# Nanobody replacements against a Flavobacteriales ADP ribosyltransferase domain

The surface covered by this nanobody (VHH) was a patch of strands and loops near the C-terminus of the target, bordered by residues from helices. The target was an ADP ribosyltransferase domain-containing protein from Flavobacteriales, and the sequence used may represent just one domain of it.

Target sequence: MRFHTTKEGYKNFNRALRGEIPMTDFYISQKKLMNQALKKLPTSNHNNSLLYRIEDLSENKISELYVQGSIIKTKGFTSATYSEDAVIEAMRNRPYTVLIRIEGKDGKLIEGLSTLPSEKEILFKSETIFKVEKVGFSPNPEDYMIPIKTIWLKEL

Starting nanobody sequence: QVKLEESGGGLVQAGRSLRLSCAASEHISSDNFMGWFRQAPGKERESVAVIVSGDGWTSYADSVKGRFTISRDNAKKTLYLQMNSLKPEDTAVYYCAANNKNNYRKISWGQGTQVTVSS

Here is the predicted structure of the unmutated complex.
């Protein structure tokens, strides 16, 4: 079943994984199936590049979730892109407050699972472990003269 | 919505100095940026200098590095641009800017102050 071919289905799935809506037996089964599907994909050669992800989080939430030097375990599936043009397009189409730069390890390129194939998407399984390497600022890809709050993650 | 008011522009001879000030109507969060931008006749507006006060991060355009210094006085809610060794190519309208804390893409702009550098 290609649950993730719809934006609404994928959004609700990750909300359940994060505890924002009930974690039903349906979502438990979908988590298992998604992790199994990702396991069958080859590991992307883009993992050693710093991937791009944006999030729309308050200053307090950023400080709570991302502490420099800490180890975090994600609850949902983490989506990122190797393409600067793709993250700029995302920045133009949705609100954001923070840029996440990811040095991956087992991220998977997902062309057949994405409803937006032009995003050049790398997907990390649920419960992926990351080290927060740095919390600071970097040039914003949308305008290099303007800073953006930046979190550097490394998959362990 | 923050209001920004620039002052300190004028006519100055090349090699001389000028200091721009920008008064903000309210306190700007330590995680937000403030900056100076400029627009010369017939050119696009460009970033000159940007500062984020919470971590001391600054950035300068290559054309002004070593000559211009950006700074903030949080008590006075004022941003400064010290411009030394001015050149005719620095001639432009200089704008103060600050980003909106709730929407990065929403930037508040001042009305601008003219800087003219004569040779």
């Amino acid at each position: 079943m290609r649950f993730h071919t719809t934006k609404e289905g994928y959004k609700n799935f990750n909300r359940a994984l994060r505890g924002e809506i009930p974690m039903t037996d349906f979502y438990i089964s979908q988590k298992k199936l998604m992790n199994q599907a990702l396991k069958k994909l080859p590991t992307s050669n883009h993992n050693n590049s710093l991937l791009y992800r944006i999030e729309d989080l308050s200053e307090n939430k950023i400080s709570e979730l991302y502490v420099q030097g800490s180890i975090i375990k994600t609850k949902g599936f983490t989506s990122a892109t190797y393409s600067e043009d793709a993250v700029i397009e995302a920045m133009r189409n949705r609100p954001y407050t923070v840029l996440i730069r990811i040095e991956g390890k087992d991220g998977k390129l997902i062309e057949g699972l994405s409803t937006l194939p032009s995003e050049k998407e790398i997907l990390f399984k649920s419960e992926t472990i990351f080290k927060v390497e740095k919390v600071g600022f970097s040039p914003n890809p949308e305008d290099y003269m303007i800073p953006i709050k930046t979190i550097w993650l490394k998959e362990l | 919505q923050v209001k920004l008011e620039e002052s300190g522009g004028g006519l100055v001879q090349a090699g001389r100095s000028l200091r721009l000030s920008c008064a903000a109507s309210e306190h700007i969060s330590s995680d937000n940026f403030m900056g100076w931008f400029r627009q010369a006749p017939g050119k696009e507006r460009e970033s000159v200098a940007v500062i984020v006060s919470g971590d001391g991060w600054t950035s300068y355009a290559d054309s002004v590095k070593g000559r211009f210094t950006i700074s903030r006085d949080n008590a006075k809610k004022t941003l400064y641009l010290q411009m030394n060794s001015l050149k005719p190519e620095d001639t432009a309208v200089y704008y103060c800017a600050a980003n909106n804390k709730n929407n990065y893409r929403k930037i508040s702009w001042g009305q601008g102050t003219q800087v003219t550098v004569s040779s």

Every structure and every effect on binding described here came from computational prediction, not from measurement. Residues are numbered sequentially along each chain, without an antibody numbering scheme. Each mutant was built on and compared with the parent sequence, meaning the best design up to that point.

## I107R

The CDR3 replacement I107R was predicted to improve binding greatly. The starting nanobody had no reliable placement on the target, whereas the mutant settled with R107 against target I146. The aliphatic stem of arginine can rest on a hydrophobic side chain while its charged tip stays in water, but this contact alone hardly explained so large a gain. The mutant became the parent sequence.

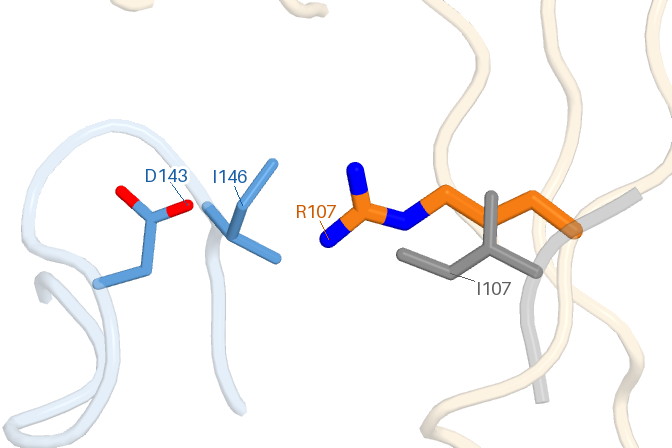
I107R beside target D143 and I146, with the old side chain in gray, the new one in orange and target residues in blue. In every panel, a dashed line is a polar contact in that particular model; the discussion ignores those that don't recur across predictions.

## V52I/R105M

Predicted affinity fell sharply with V52I/R105M, and the mutant could not be placed reliably. In the parent, V52 of CDR2 lay against target F137 and P147, while R105 of CDR3 formed a salt bridge with target E142, near the like-charged R92. Methionine cannot form that bridge, and isoleucine may have crowded the hydrophobic contact. Either could have been responsible, and neither was kept.

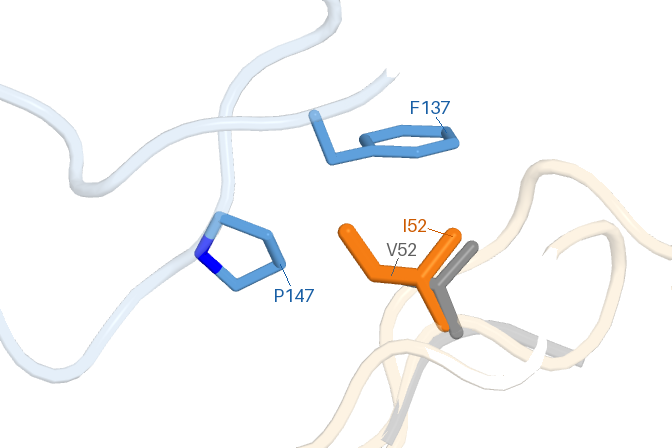
V52I with target F137 and P147, the mutant superimposed on the parent's pose.

## S29R/V52N/D55L

S29R/V52N/D55L ranked far lower and was discarded. In the parent, S29 of CDR1 was hydrogen-bonded to target E59, V52 sat on target F137 and P147, and D55 of CDR2 also touched F137. The mutant had no dependable binding mode. Losing the serine hydroxyl or placing a polar amide on a nonpolar surface could have been costly, but the three effects could not be separated.

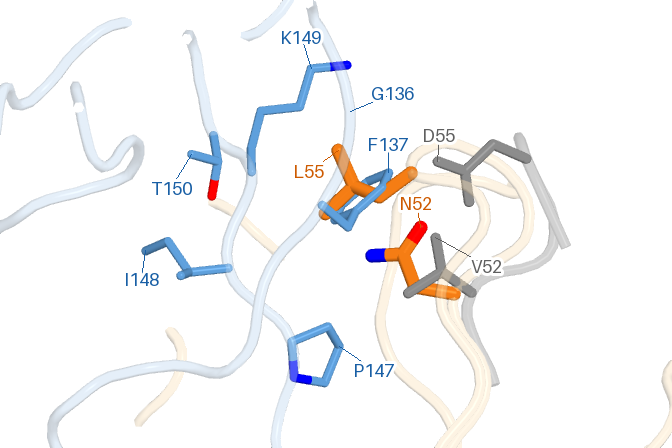
V52N and D55L near target F137, P147 and K149, the mutant superimposed on the parent's pose.

## N32D

The single CDR1 replacement N32D was predicted to impair binding severely. N32 had only grazed target E59, yet with aspartate no convincing complex emerged. Because the two side chains are nearly the same shape, repulsion between the new carboxylate and E59 was a plausible cause. N32 was retained.

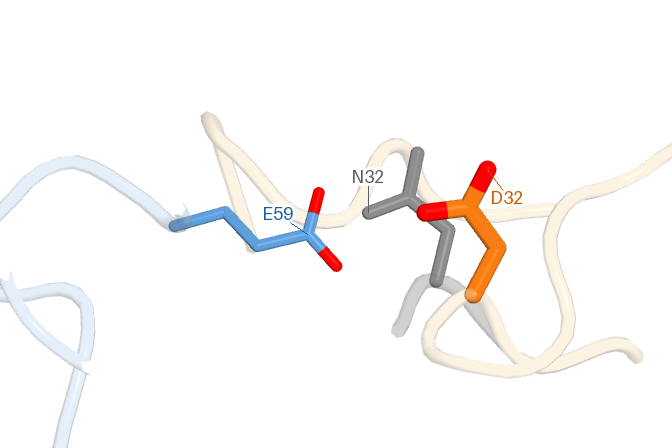
N32D next to target E59.

## V52T/N100D/R107I

The V52T/N100D/R107I mutant was expected to be a much weaker binder, and its position on the target became uncertain. Threonine brought a hydroxyl to where V52 had met target F137 and P147, while N100 in CDR3 had made no lasting contact. R107I removed the arginine on target I146 and undid the earlier gain, which might have been enough by itself. The parent sequence stood.

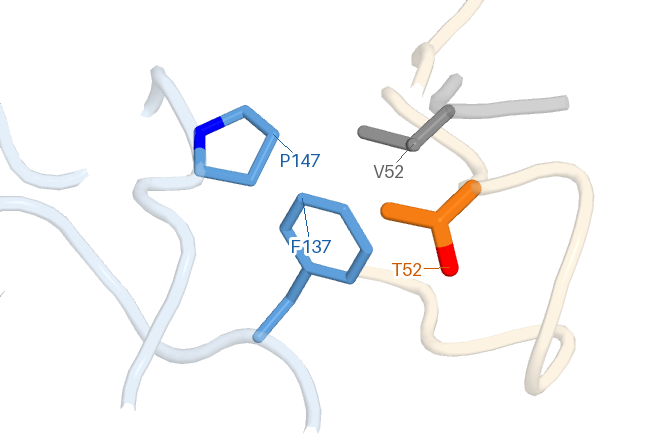
V52T beside target F137 and P147.

## S30R/K101D

With S30R/K101D, predicted affinity rose. S30 in CDR1 had made no persistent contact, and R30 reached just to target E59, a suitable partner for a positive charge. Position 101 in CDR3 stayed clear of the target as either residue, but the loop's contacts shifted: binder N102 and Y104 met target T97, and Y104 gained P147 while leaving Y96. The gain could have come from either loop, and both replacements entered the parent sequence.

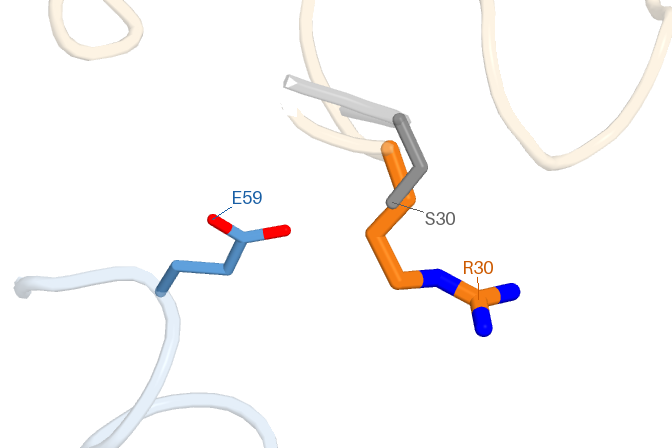
S30R near target E59.

## R30D/R107K

R30D/R107K ranked far below the parent and was set aside. K107 brushed target I146 much as R107 did in this parent, but D30 lost the light contact with target E59. Binder S29 also lost its hydrogen bond to E59, D31 came away from target K149, and Y104 left target P147. An added negative charge may have pushed CDR1 away from E59, although this mutant did not isolate that effect.

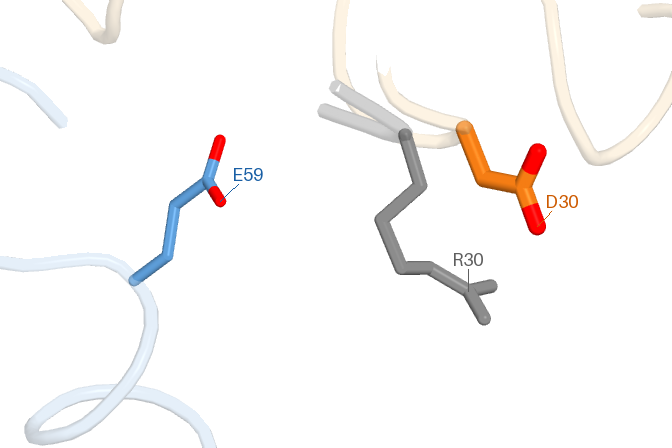
R30D near target E59.

## N102G

N102G left predicted affinity essentially unchanged. N102 in CDR3 had rested against target T97, whereas glycine only skimmed Y96 and T97. The asparagine side chain therefore seemed to contribute little. The parent sequence was not updated.

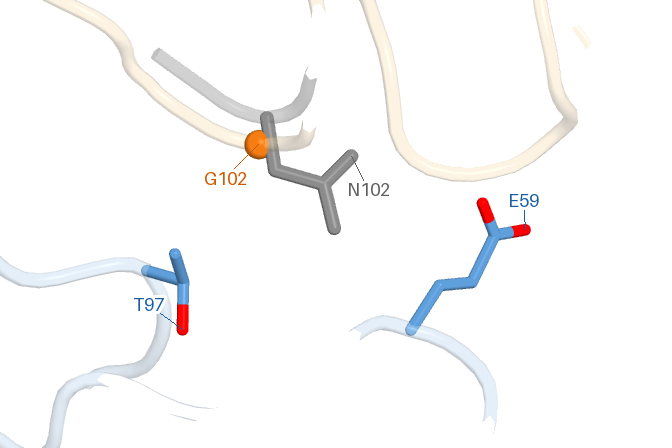
N102G with target E59 and T97.

## D31N/D55I/S59V

The combination D31N/D55I/S59V was predicted to impair binding. D31 in CDR1 had formed a salt bridge with target K149 and lain against F137 and the like-charged E59, but neutral N31 held no stable contact. In CDR2, I55 added target P147 to the existing F137 contact, and V59 stayed on target M145 as serine had.

Elsewhere, binder S47 gained a hydrogen bond to target D143, and W57 gained one to the backbone of M145, which V50 now touched. However, binder F33 and V50 left P147, and S29 lost its bond to E59. The new contacts apparently did not make up for a loosened CDR1, and the mutant was dropped.

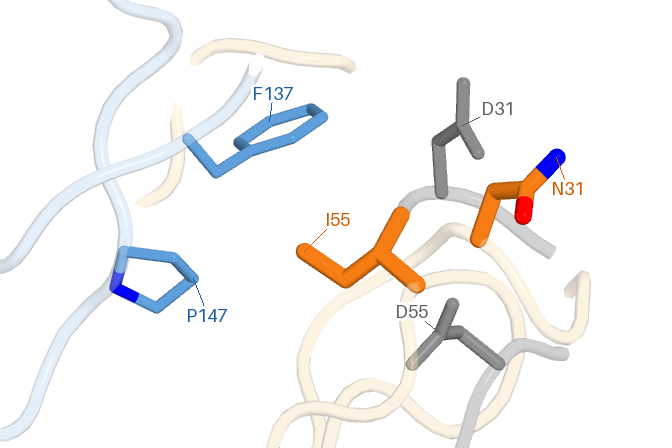
D31N and D55I with target F137 and P147, the parent superimposed on the mutant's pose.

## S53V/T58I/N102G

S53V/T58I/N102G was expected to be a stronger binder, and it became the parent sequence. CDR2 positions 53 and 58 had no sustained target contact before or after, and G102 again exchanged packing on target T97 for a glancing touch of Y96 and T97. Since N102G alone had been neutral, the gain probably involved one or both CDR2 replacements. The contacts did not explain it, though the more hydrophobic side chains may have steadied CDR2 itself.

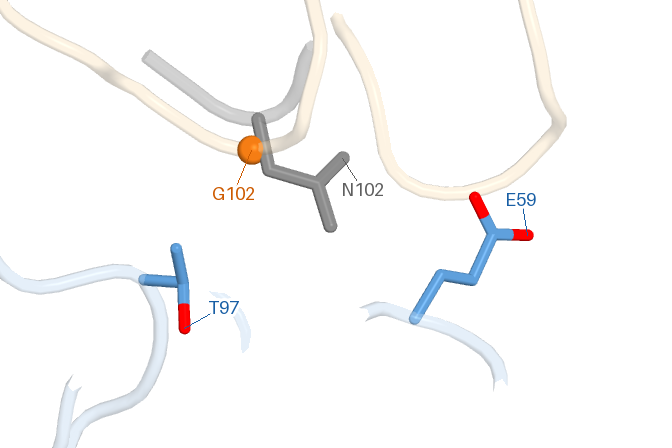
N102G alongside target E59 and T97.

## R30K/G102N

R30K/G102N ranked level with the parent and was not adopted. R30 in this parent lay near the like-charged target K149. K30 remained near it but also formed a salt bridge with target E59, and N102 regained its packing on target T97. Together these additions brought no net benefit, which suggested that either basic residue could serve at position 30.

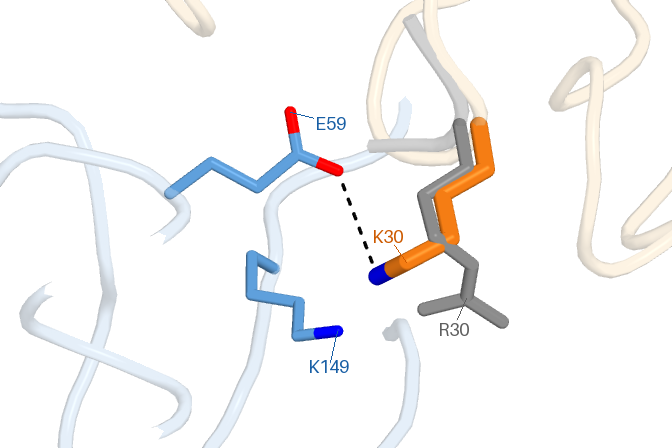
R30K with target E59 and K149.

## R107L

No appreciable change in binding was predicted for R107L. R107 had lain against target I146, while leucine made no consistent contact. Neither that packing nor the positive charge appeared necessary in this parent, so the early gain from I107R may have owed more to removing the β-branched isoleucine. R107 stayed.

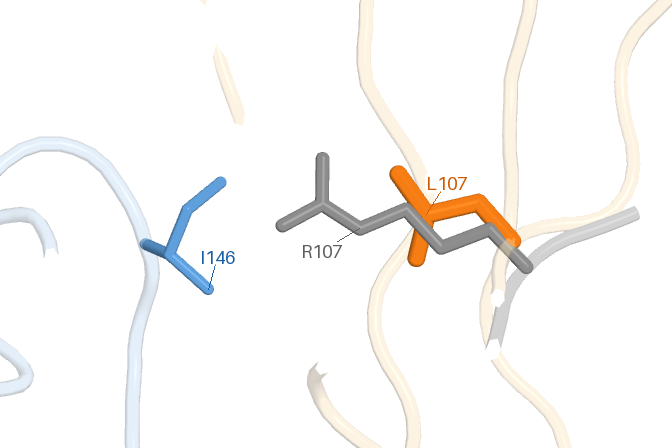
R107L near target I146.

## F33L

Predicted affinity dropped steeply with F33L. The ring of F33 in CDR1 had covered target I146 and P147, and the leucine mutant had no well-defined pose. Leucine is hydrophobic too, so the site probably needed the size and flat face of an aromatic ring, which stacks well on proline. F33 was kept.

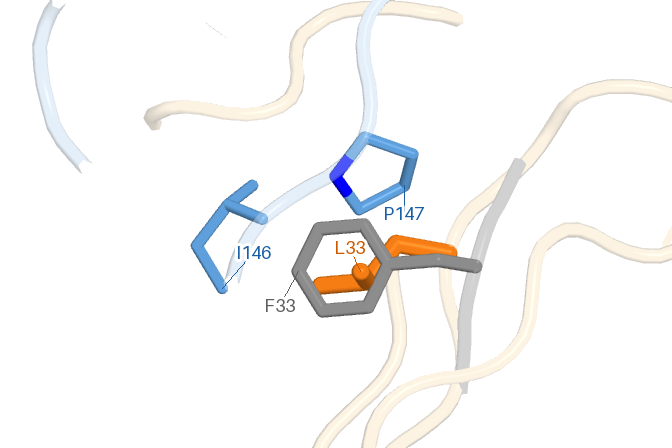
F33L with target I146 and P147, the mutant superimposed on the parent's pose.

## F33S/V52I/Y104I

F33S/V52I/Y104I was predicted to impair binding heavily and was rejected. S33 still touched target P147 but no longer reached I146, while I52 kept valine's contacts with F137 and P147. Y104 in CDR3 had spread across target Y96, T97, I146, P147 and I148 and hydrogen-bonded to the K149 backbone, whereas I104 met only E142 and I146. Binder N103 picked up Y96, and R107 left I146. Given the F33L result, losing the ring at position 33 was a likely contributor, though it was not isolated here.

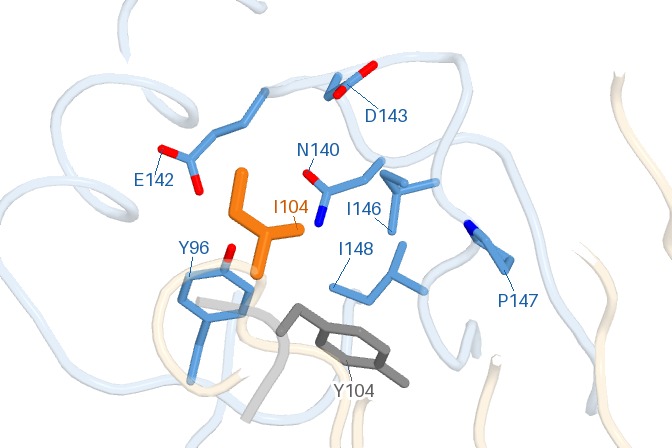
Y104I among target Y96, E142, I146, P147 and I148.

## Y104T

The Y104T mutant was expected to bind about as well as the parent. Threonine gave up most of the tyrosine's broad packing and its bond to the target K149 backbone, and binder R107 lost contact with target I146. However, T104 kept its own contact with I146 and hydrogen-bonded to target Y96 and N140, which may have compensated. The parent sequence retained Y104.

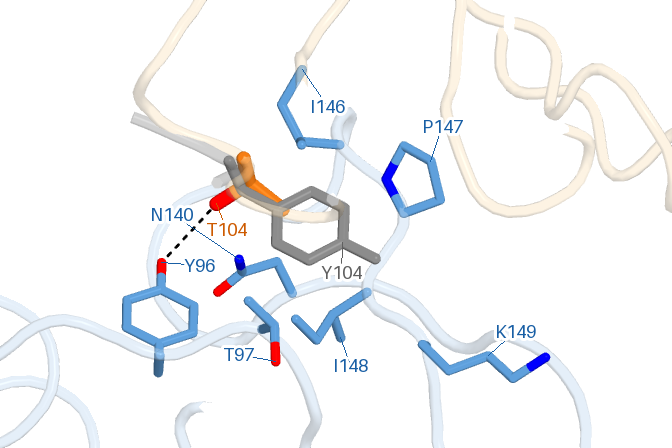
Y104T among target Y96, T97, N140, I146 and K149.

## D31T/Y104T

D31T/Y104T ranked lower and was not carried forward. T31 lost the aspartate's salt bridge with target K149 and its packing on E59 and F137. T104 touched target I146 and hydrogen-bonded to Y96, while binder W57 left target S138 and R107 left I146. Because Y104T alone had been neutral on the same parent, the decline pointed to D31T, probably through the missing salt bridge.

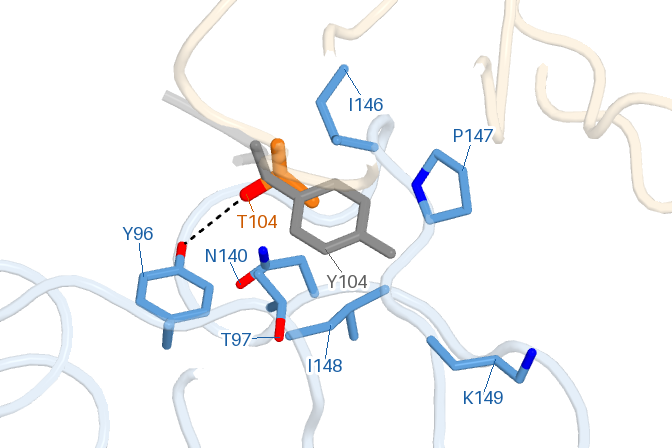
Y104T with target Y96, N140, I146 and K149.

## R107K

With R107K, predicted affinity held steady, and the parent sequence was unchanged. Lysine kept the positive charge but touched target I146 more lightly than arginine had. This tolerance, although seen in a later parent, suggested that R30D had been the main liability in R30D/R107K.

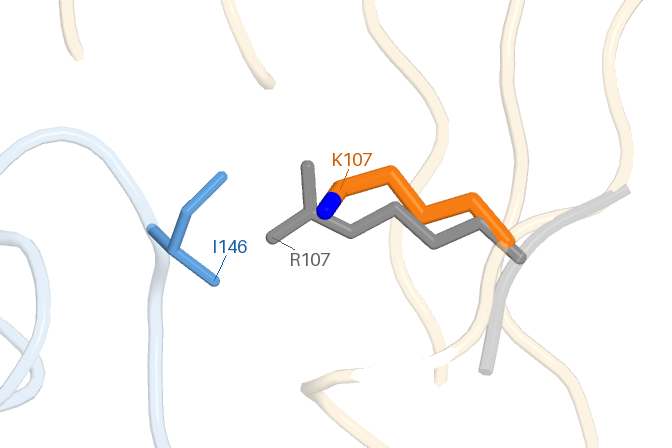
R107K beside target I146.

## The resulting design

The best design overall carried S30R/S53V/T58I/K101D/N102G/I107R. It ranked far higher than the starting nanobody, and its interface was predicted with moderate confidence.

Final nanobody sequence: QVKLEESGGGLVQAGRSLRLSCAASEHISRDNFMGWFRQAPGKERESVAVIVVGDGWISYADSVKGRFTISRDNAKKTLYLQMNSLKPEDTAVYYCAANNDGNYRKRSWGQGTQVTVSS

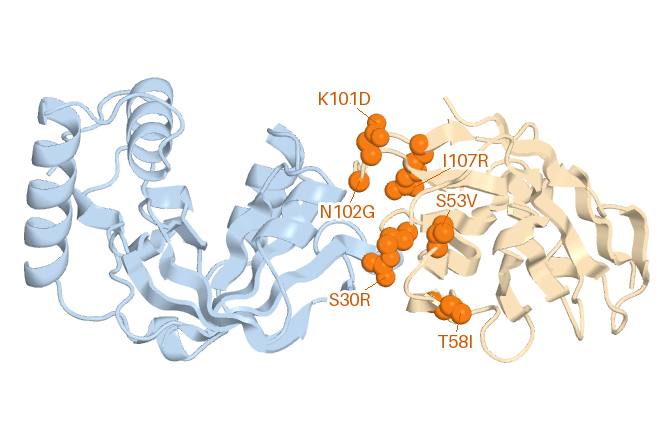
The whole final complex, with the target in pale blue, the binder in pale orange and the side chains that differ from the start as orange spheres.

## What this target wants from a binder

The predictions favored hydrophobic cover over target F137, M145, I146 and P147. Binder F33 was the clearest requirement, and an aromatic ring there seemed important. V50, V52 and W57 extended the cover, with framework F37 on I146 and with S47 and S59 on M145. Every mutant that changed V52 ranked far lower, but always with other replacements, so valine was a cautious choice rather than a demonstrated need.

Around this patch, the predictions favored matched polar partners. The best supported was an acidic D31 facing target K149. Near target E59, the favored arrangement was a hydrogen-bonding S29, arginine or lysine at position 30 and a neutral N32. The salt bridge from binder R105 to target E142 also looked worth keeping, although it was never tested alone.

CDR3 allowed more choice: glycine or asparagine at 102, tyrosine or threonine at 104, and arginine, lysine or leucine at 107. Valine at 53 and isoleucine at 58 were favored as a pair, without direct target contact. The changes to avoid, on these predictions, were shrinking F33, neutralizing D31, adding an acid at 32 or probably at 30, and returning to isoleucine at 107.